# Shaping a minibinder for a secreted bacterial protein

The target is a secreted protein from Gammaproteobacteria, possibly a single domain of it. Its site is a face of beta strands edged by loops.

Target sequence: MHRFALLAALSCPALATAADCTLPATLEQRRFTNLSDPLYAPDNPNAGRMVQVSFAGTRYTLDILGTDLRINGSYSYQRLARHIAEVQMVEDHPAGTARYTLLLACLGDHQGRFIYTQHDGPITPRQRQNSGRWTLQP

Starting 65-residue minibinder: LDEKIMGFFLRFLAEMAERGVPDDEEAARVIRQFLKVVQGVPEEDLDEETDIQHERFREVVRARQ

Structure prediction before any mutation:
């Protein structure tokens, strides 16, 4: 008699809740670990790549994990909303300058998603795009 | 305006909107900034192009529901 489970939670759409997080006001002295999504077009050399990015002053340093490559550049940071920020980056490369934008969206105070769009660079294809996940290191 | 880059961006933003980030007003601001900075849309065309892409965003959000 009391063994019938209540199955009343039918057809409720998944609740879309606003993330309860805030992106930092500045990136100063912060270090990100960024993991590019593993799938997309087969000609994307960044699929599954993990990098660590440190910010100090107007400069950033990017370490490509699994390699000894270290890349430097300049950045600007702008919060567009509580949950969304833009990082514009100008990357120093021996072959020339790469210009790209990261859009960061938080899902927690220390983790979220990003979309990377390179709008110019020294190596073909000069425009590139991928998404991924970021975490802030403590 | 590169439609491949714009389409991928709008799908990303729609995926995030399903998690409540961004809301509709925030999406318009983010889309405007993307058009300005990434797509290089001149200021005099920016309002009109934002309205077009914002409606596309809403269509993508609706299609995912």
């Amino acid at each position: 008699m009391h063994r019938f489970a209540l199955l009343a939670a039918l057809s409720c759409p998944a609740l879309a809740t606003a993330a309860d997080c805030t992106l930092p006001a500045t990136l100063e002295q912060r270090r990100f670990t960024n993991l590019s999504d593993p799938l997309y077009a087969p000609d994307n050399p960044n699929a599954g790549r993990m990098v660590q990015v440190s910010f100090a002053g107007t400069r950033y340093t990017l370490d490509i994990l699994g390699t000894d490559l270290r890349i430097n550049g300049s950045y600007s940071y702008q919060r567009l909303a509580r949950h969304i920020a833009e990082v514009q980056m100008v990357e120093d490369h021996p072959a020339g300058t790469a210009r790209y934008t990261l859009l960061l969206a938080c899902l927690g105070d220390h983790q979220g998603r990003f979309i990377y769009t390179q709008h110019d660079g020294p190596i073909t294809p000069r425009q590139r795009q991928n998404s991924g996940r970021w975490t802030l290191q403590p | 305006l590169d439609e491949k880059i714009m389409g991928f961006f709008l799908r990303f933003l729609a995926e995030m909107a399903e998690r409540g980030v961004p809301d509709d007003e925030e999406a318009a601001r983010v889309i405007r900034q993307f058009l300005k900075v990434v797509q290089g849309v001149p200021e005099e065309d920016l309002d009109e192009e934002t309205d077009i892409q914002h409606e596309r965003f809403r269509e993508v959000v609706r299609a995912r529901q």

All structures and changes in binding here are computed, and none has been checked by experiment. Each mutant is built from, and compared with, the running best. Swaps are always in the binder.

## Mutant 1

Problem: True or false: leucine in place of Phe9 strengthens binding.

Solution: False; predicted binding weakens. Both side chains reach from the binder's first helix to the target's Ile115, but the smaller leucine probably covers this nonpolar patch less fully. Phe9 stays.

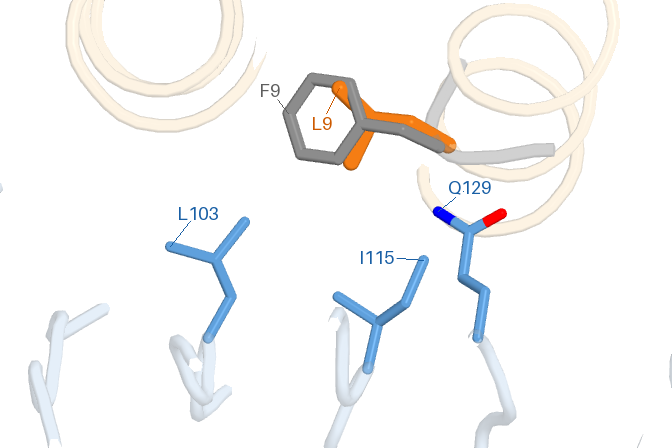
Leucine in place of Phe9 near Leu103, Ile115 and Gln129, with the old side chain gray, the new orange and target residues blue. The close-ups each come from a single predicted structure, whose polar contacts are dashed; some don't hold up in repeat predictions, and the text doesn't count them.

## Mutant 2

Problem: Are leucine in place of Phe9, valine in place of Pro22 and glutamate in place of Arg29 likely to make the binder stickier?

Solution: No, it is predicted to be far less sticky. Originally, Phe9 meets the target's Ile115, Pro22 meets Ile84, and Arg29 hydrogen-bonds to Leu80's backbone. The mutant cannot be placed reliably, so the cause is unclear.

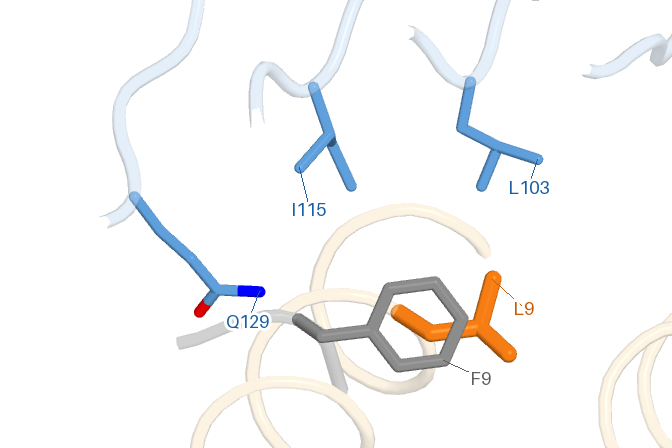
Leucine in place of Phe9, near the target's Leu103, Ile115 and Gln129.

## Mutant 3

Problem: How does alanine in place of Val38 affect recognition of the target?

Solution: Predicted recognition suffers badly. Val38, in a binder loop, nestles against the target's Thr101, Thr117 and His119. With alanine no dependable binding position emerges, perhaps because a methyl group cannot fill that space.

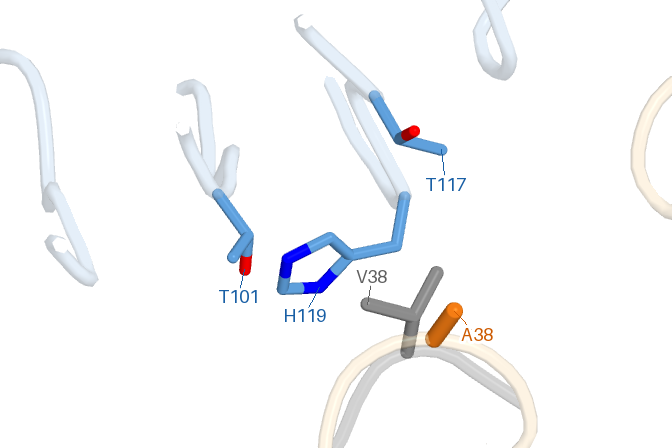
Alanine in place of Val38, overlaid on the earlier pose near the target's Thr101, Thr117 and His119.

## Mutant 4

Problem: What verdict would you give glutamate in place of Gln33?

Solution: Unfavourable; computed binding drops sharply. Gln33, in the binder's second helix, touches the target's Leu80 and hydrogen-bonds to Glu86. Glutamate still touches both, but trades that bond for neighbouring negative charges, a likely penalty here. A new contact between binder Phe9 and target Leu103 does not compensate.

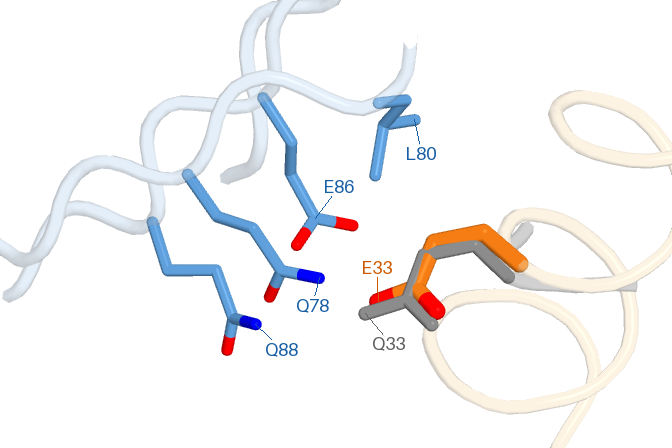
Glutamate in place of Gln33, near the target's Gln78, Leu80, Glu86 and Gln88.

## Mutant 5

Problem: Do phenylalanine in place of Ile5, tyrosine in place of Phe8 and phenylalanine in place of Gly20 leave binding intact?

Solution: No, modelled binding is severely impaired. Phe5 adds contact with the target's Arg128, Tyr8 hydrogen-bonds to Ser131, and Phe20 reaches His83 and Ile84. However, binder Phe9 shifts from Ile115 to Leu103, and Val21 loses Ala19 and His83. The added bulk may displace these neighbours, though no swap can be singled out.

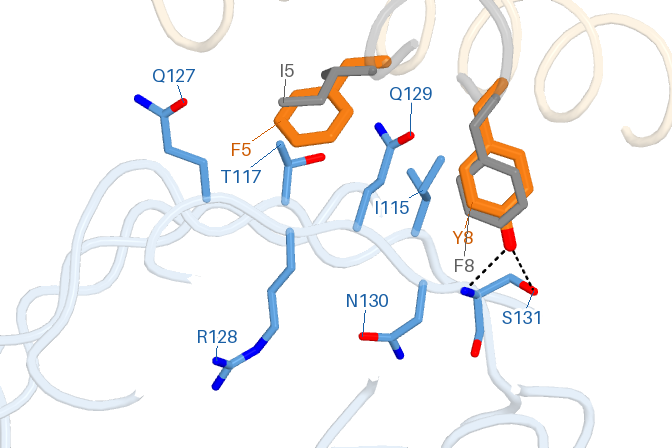
Tyrosine in place of Phe8 and phenylalanine in place of Ile5, near the target's Ile115, Thr117 and Gln127 through Ser131.

## Mutant 6

Problem: True or false: proline in place of Arg29 strengthens binding.

Solution: True, predicted binding improves. Arginine's hydrogen bond to the backbone of target Leu80 disappears, and proline only grazes that residue. Binder Val21 loses Ile84, but Glu26 gains hydrogen bonds to the backbone of target Arg82 and His83. Proline's rigid ring may reposition the second helix to allow this. The mutant becomes the running best.

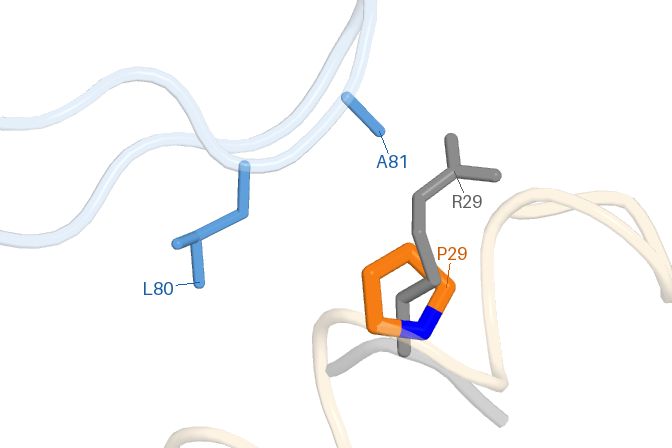
Proline in place of Arg29, near the target's Leu80 and Ala81.

## Mutant 7

Problem: Are aspartate in place of Ile5, leucine in place of Val30 and histidine in place of Val38 likely to make the binder stickier?

Solution: No, far less sticky is the prediction. In the running best, Ile5 lies along the target's Thr117, Gln127 and Gln129, Val30 against Leu80 and Ile84, and Val38 against Thr101, Thr117 and His119. The mutant's placement is uncertain; changed polarity or size could disturb any of these fits.

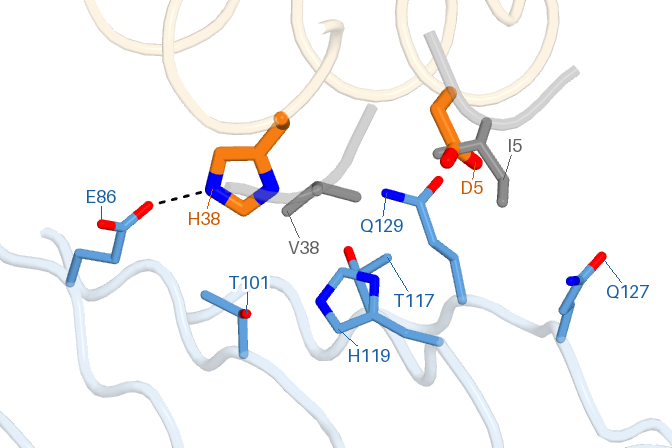
Histidine in place of Val38 and aspartate in place of Ile5, near the target's Glu86, Thr101, Thr117, His119, Gln127 and Gln129.

## Mutant 8

Problem: How does serine in place of Val21 affect recognition?

Solution: Modelled recognition suffers. This loop position keeps touching the target's His83 and adds a hydrogen bond to it, while binder Glu26 loses its own bonds to His83. Serine may merely exchange one polar interaction for another while offering less nonpolar surface. Val21 stays.

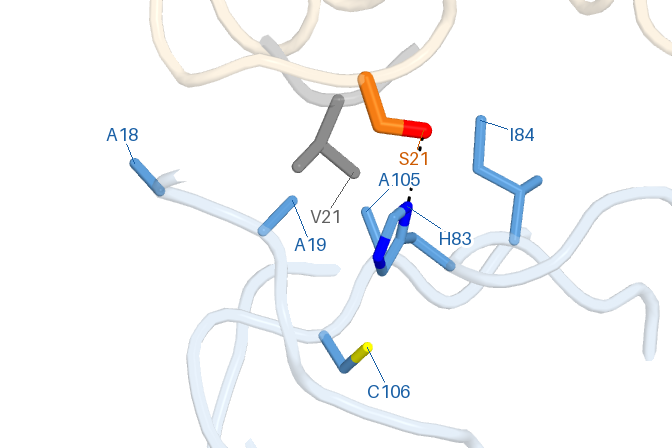
Serine in place of Val21, near target residues including Ala19, His83 and Ile84.

## Mutant 9

Problem: What verdict would you give glutamate in place of Arg19?

Solution: Neutral; predicted binding is about flat. Either residue rests against the target's Leu107 from the first helix, suggesting that the side chain's carbon stem matters more than its charge. Arg19 stays.

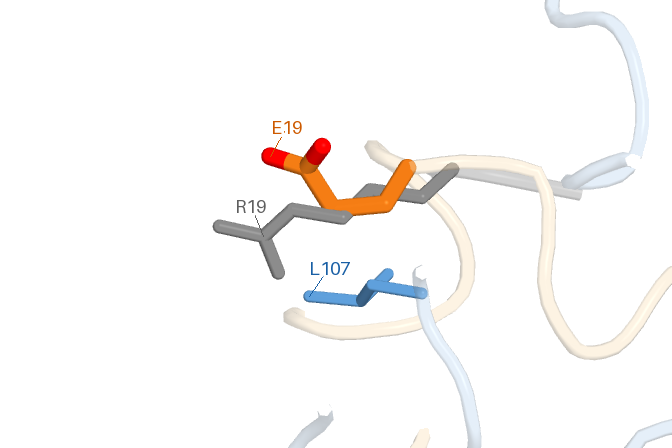
Glutamate in place of Arg19, beside the target's Leu107.

## Mutant 10

Problem: Do glutamate in place of Arg19, tryptophan in place of Phe34 and proline in place of Gln39 leave binding intact?

Solution: Yes, computed binding is essentially untouched. Glu19 keeps the target's Leu107, position 34 still only brushes Thr117 and Gln129, and position 39 remains unengaged. Binder Ile5 loses Thr117 and Glu26 loses its bonds to the target backbone, without evident cost. None of these swaps is kept.

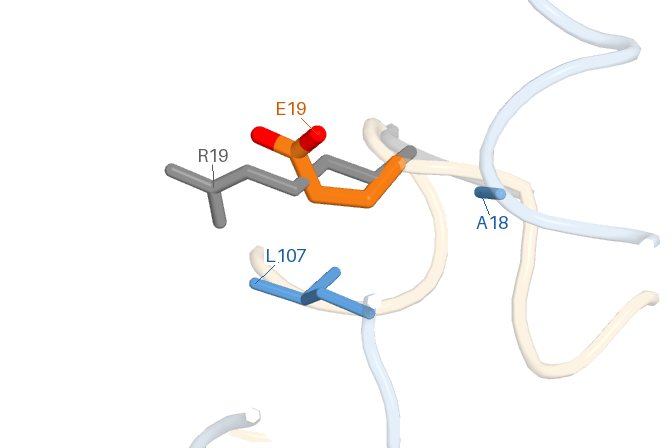
Glutamate in place of Arg19, near the target's Ala18 and Leu107.

## Mutant 11

Problem: True or false: proline in place of Gln39, alone, strengthens binding.

Solution: False; predicted binding weakens. Neither residue holds a lasting target contact, yet binder Val38 loses Thr101, Ile5 loses Thr117, and Glu26 loses its bond to Arg82. Stiffening this loop may shift the binder, so the swap is set aside.

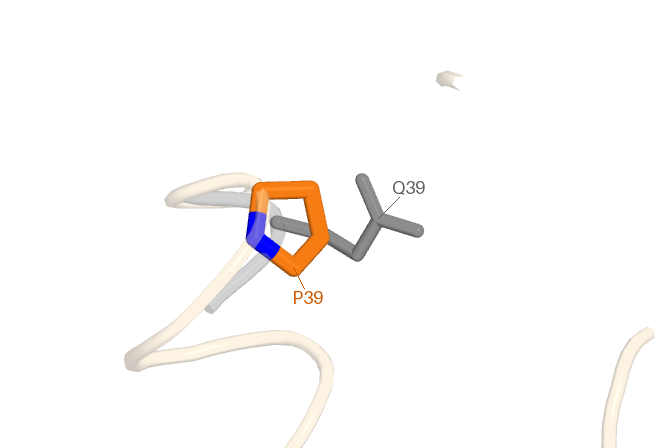
Proline in place of Gln39, with no target residue close enough to draw.

## Mutant 12

Problem: Is threonine in place of Val37 likely to make the binder stickier?

Solution: No, predicted stickiness is about unchanged. Similar in shape, threonine keeps this second-helix contact with the target's Gln88 and adds a hydrogen bond to Glu86. Binder Met16 loses Ala105, possibly offsetting the gain. Val37 stays.

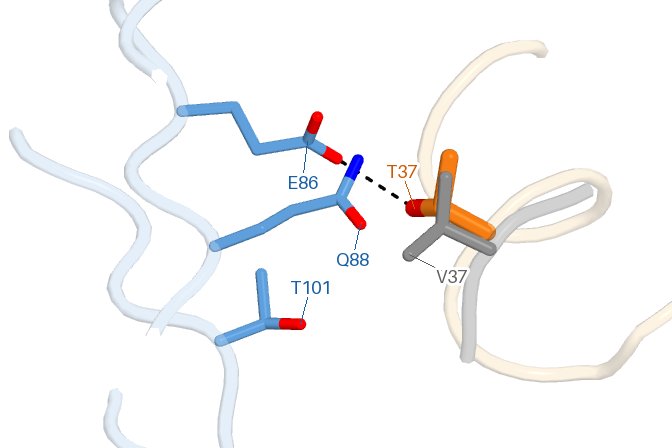
Threonine in place of Val37, near the target's Glu86, Gln88 and Thr101.

## Mutant 13

Problem: How do leucine in place of Phe8, isoleucine in place of Arg19 and serine in place of Glu26 affect recognition?

Solution: Predicted recognition suffers greatly, and no trustworthy complex forms. The swaps remove a ring lying across the target's Ile115 and Gln129 through Ser131, alter the Leu107 contact, and shorten the side chain reaching Arg82 and His83. Their separate effects are unknown.

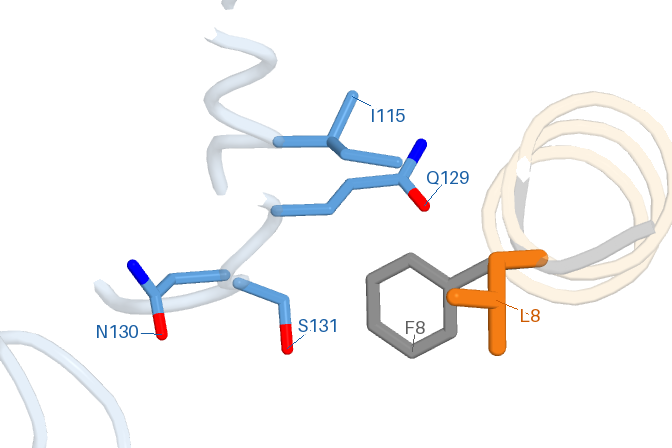
Leucine in place of Phe8, overlaid on the earlier pose near the target's Ile115, Gln129, Asn130 and Ser131.

## Mutant 14

Problem: What verdict would you give arginine in place of Lys4, arginine in place of Ile5 and glutamine in place of Phe34?

Solution: Unfavourable; modelled binding goes down. Positions 4 and 34 lose their faint target contacts. Arg5 still touches the target's Gln129, but lacks isoleucine's backbone hydrogen bond to it and its contacts with Thr117 and Gln127. That loss is a plausible but unisolated cause.

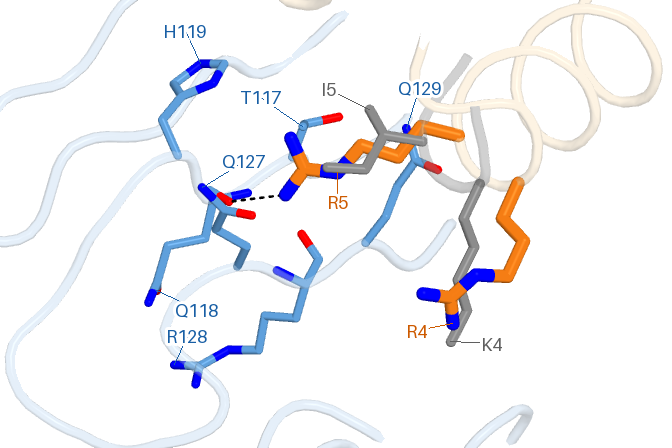
Arginine in place of both Ile5 and Lys4, near the target's Thr117 through His119 and Gln127 through Gln129.

## Mutant 15

Problem: Do tryptophan in place of Phe12, phenylalanine in place of Leu13 and alanine in place of Phe34 leave binding intact?

Solution: No, predicted binding is badly impaired, with no reliable docking. Phe12 normally sits against the target's Arg113, Phe114, Ile115 and Ser131, whereas Leu13 and Phe34 only skim the surface. Larger rings may crowd the interface, or alanine may loosen the binder's fold.

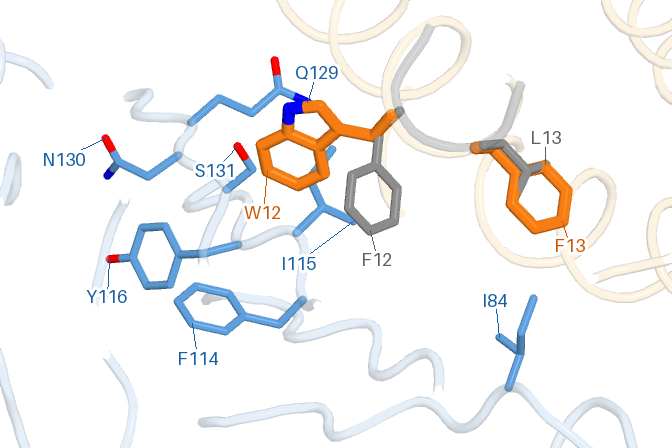
Tryptophan in place of Phe12 and phenylalanine in place of Leu13, overlaid on the earlier pose near target residues including Ile84, Phe114, Ile115 and Ser131.

## Mutant 16

Problem: True or false: valine in place of Pro22, glutamate in place of Gln33 and proline in place of Gln39 strengthen binding.

Solution: True, predicted binding improves. Val22 keeps the target's Ile84. Glu33 again sits near Glu86, but now hydrogen-bonds to Gln78, which may offset the repulsion. Pro39 and binder Val37 reach His119, and Phe34 settles against Thr117, although Met16 loses Leu107 and Glu26 its bonds to His83. Glu33 and Pro39 each lowered predicted binding as single swaps, so context appears decisive. All three are kept.

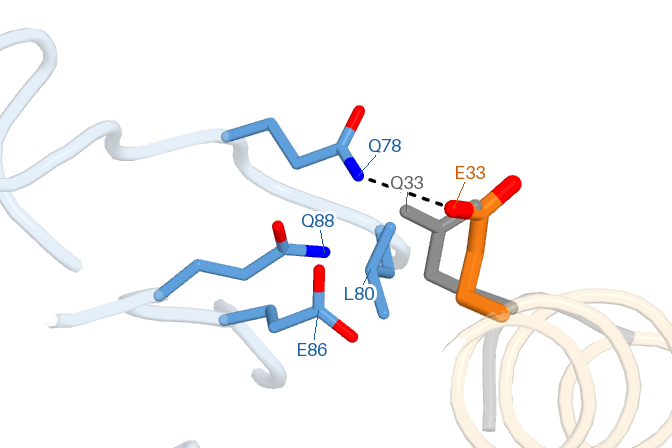
Glutamate in place of Gln33, near the target's Gln78, Leu80, Glu86 and Gln88.

## The resulting design

Mutant 16 is the overall best, carrying Val22, Pro29, Glu33 and Pro39. Its modelled interface is confident, and its predicted binding far exceeds the starting design's.

Final sequence: LDEKIMGFFLRFLAEMAERGVVDDEEAAPVIREFLKVVPGVPEEDLDEETDIQHERFREVVRARQ

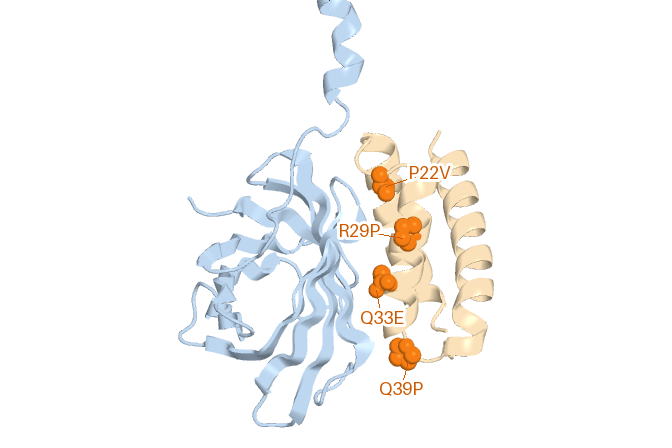
The final complex, with the target pale blue, the binder pale orange and side chains differing from the start as orange spheres.

## What this target wants

The predictions favour a largely nonpolar binding face. Binder Phe8, Phe9 and Phe12 surround the target's Ile115, with Ile5 along Gln129 and Met16 at Ala105. Valines at 21, 22 and 30 cover Ile84. Among these, only Phe9 and Val21 are swapped alone, and both outperform their smaller replacements.

Polar contacts ring this patch: binder Lys4 pairs with target Asp43, Glu15 with Arg113, and Asp23 and Glu26 with Arg82. Proline is favoured over arginine at 29, while 19 accepts either charge and 37 tolerates threonine.

The predictions argue against shrinking Val38, although its contacts fade in the final model, and against adding several bulky rings together. They also disfavour glutamate at 33 or proline at 39 as lone swaps. Both appear in the best design, where they find partners in the target's Gln78 and His119.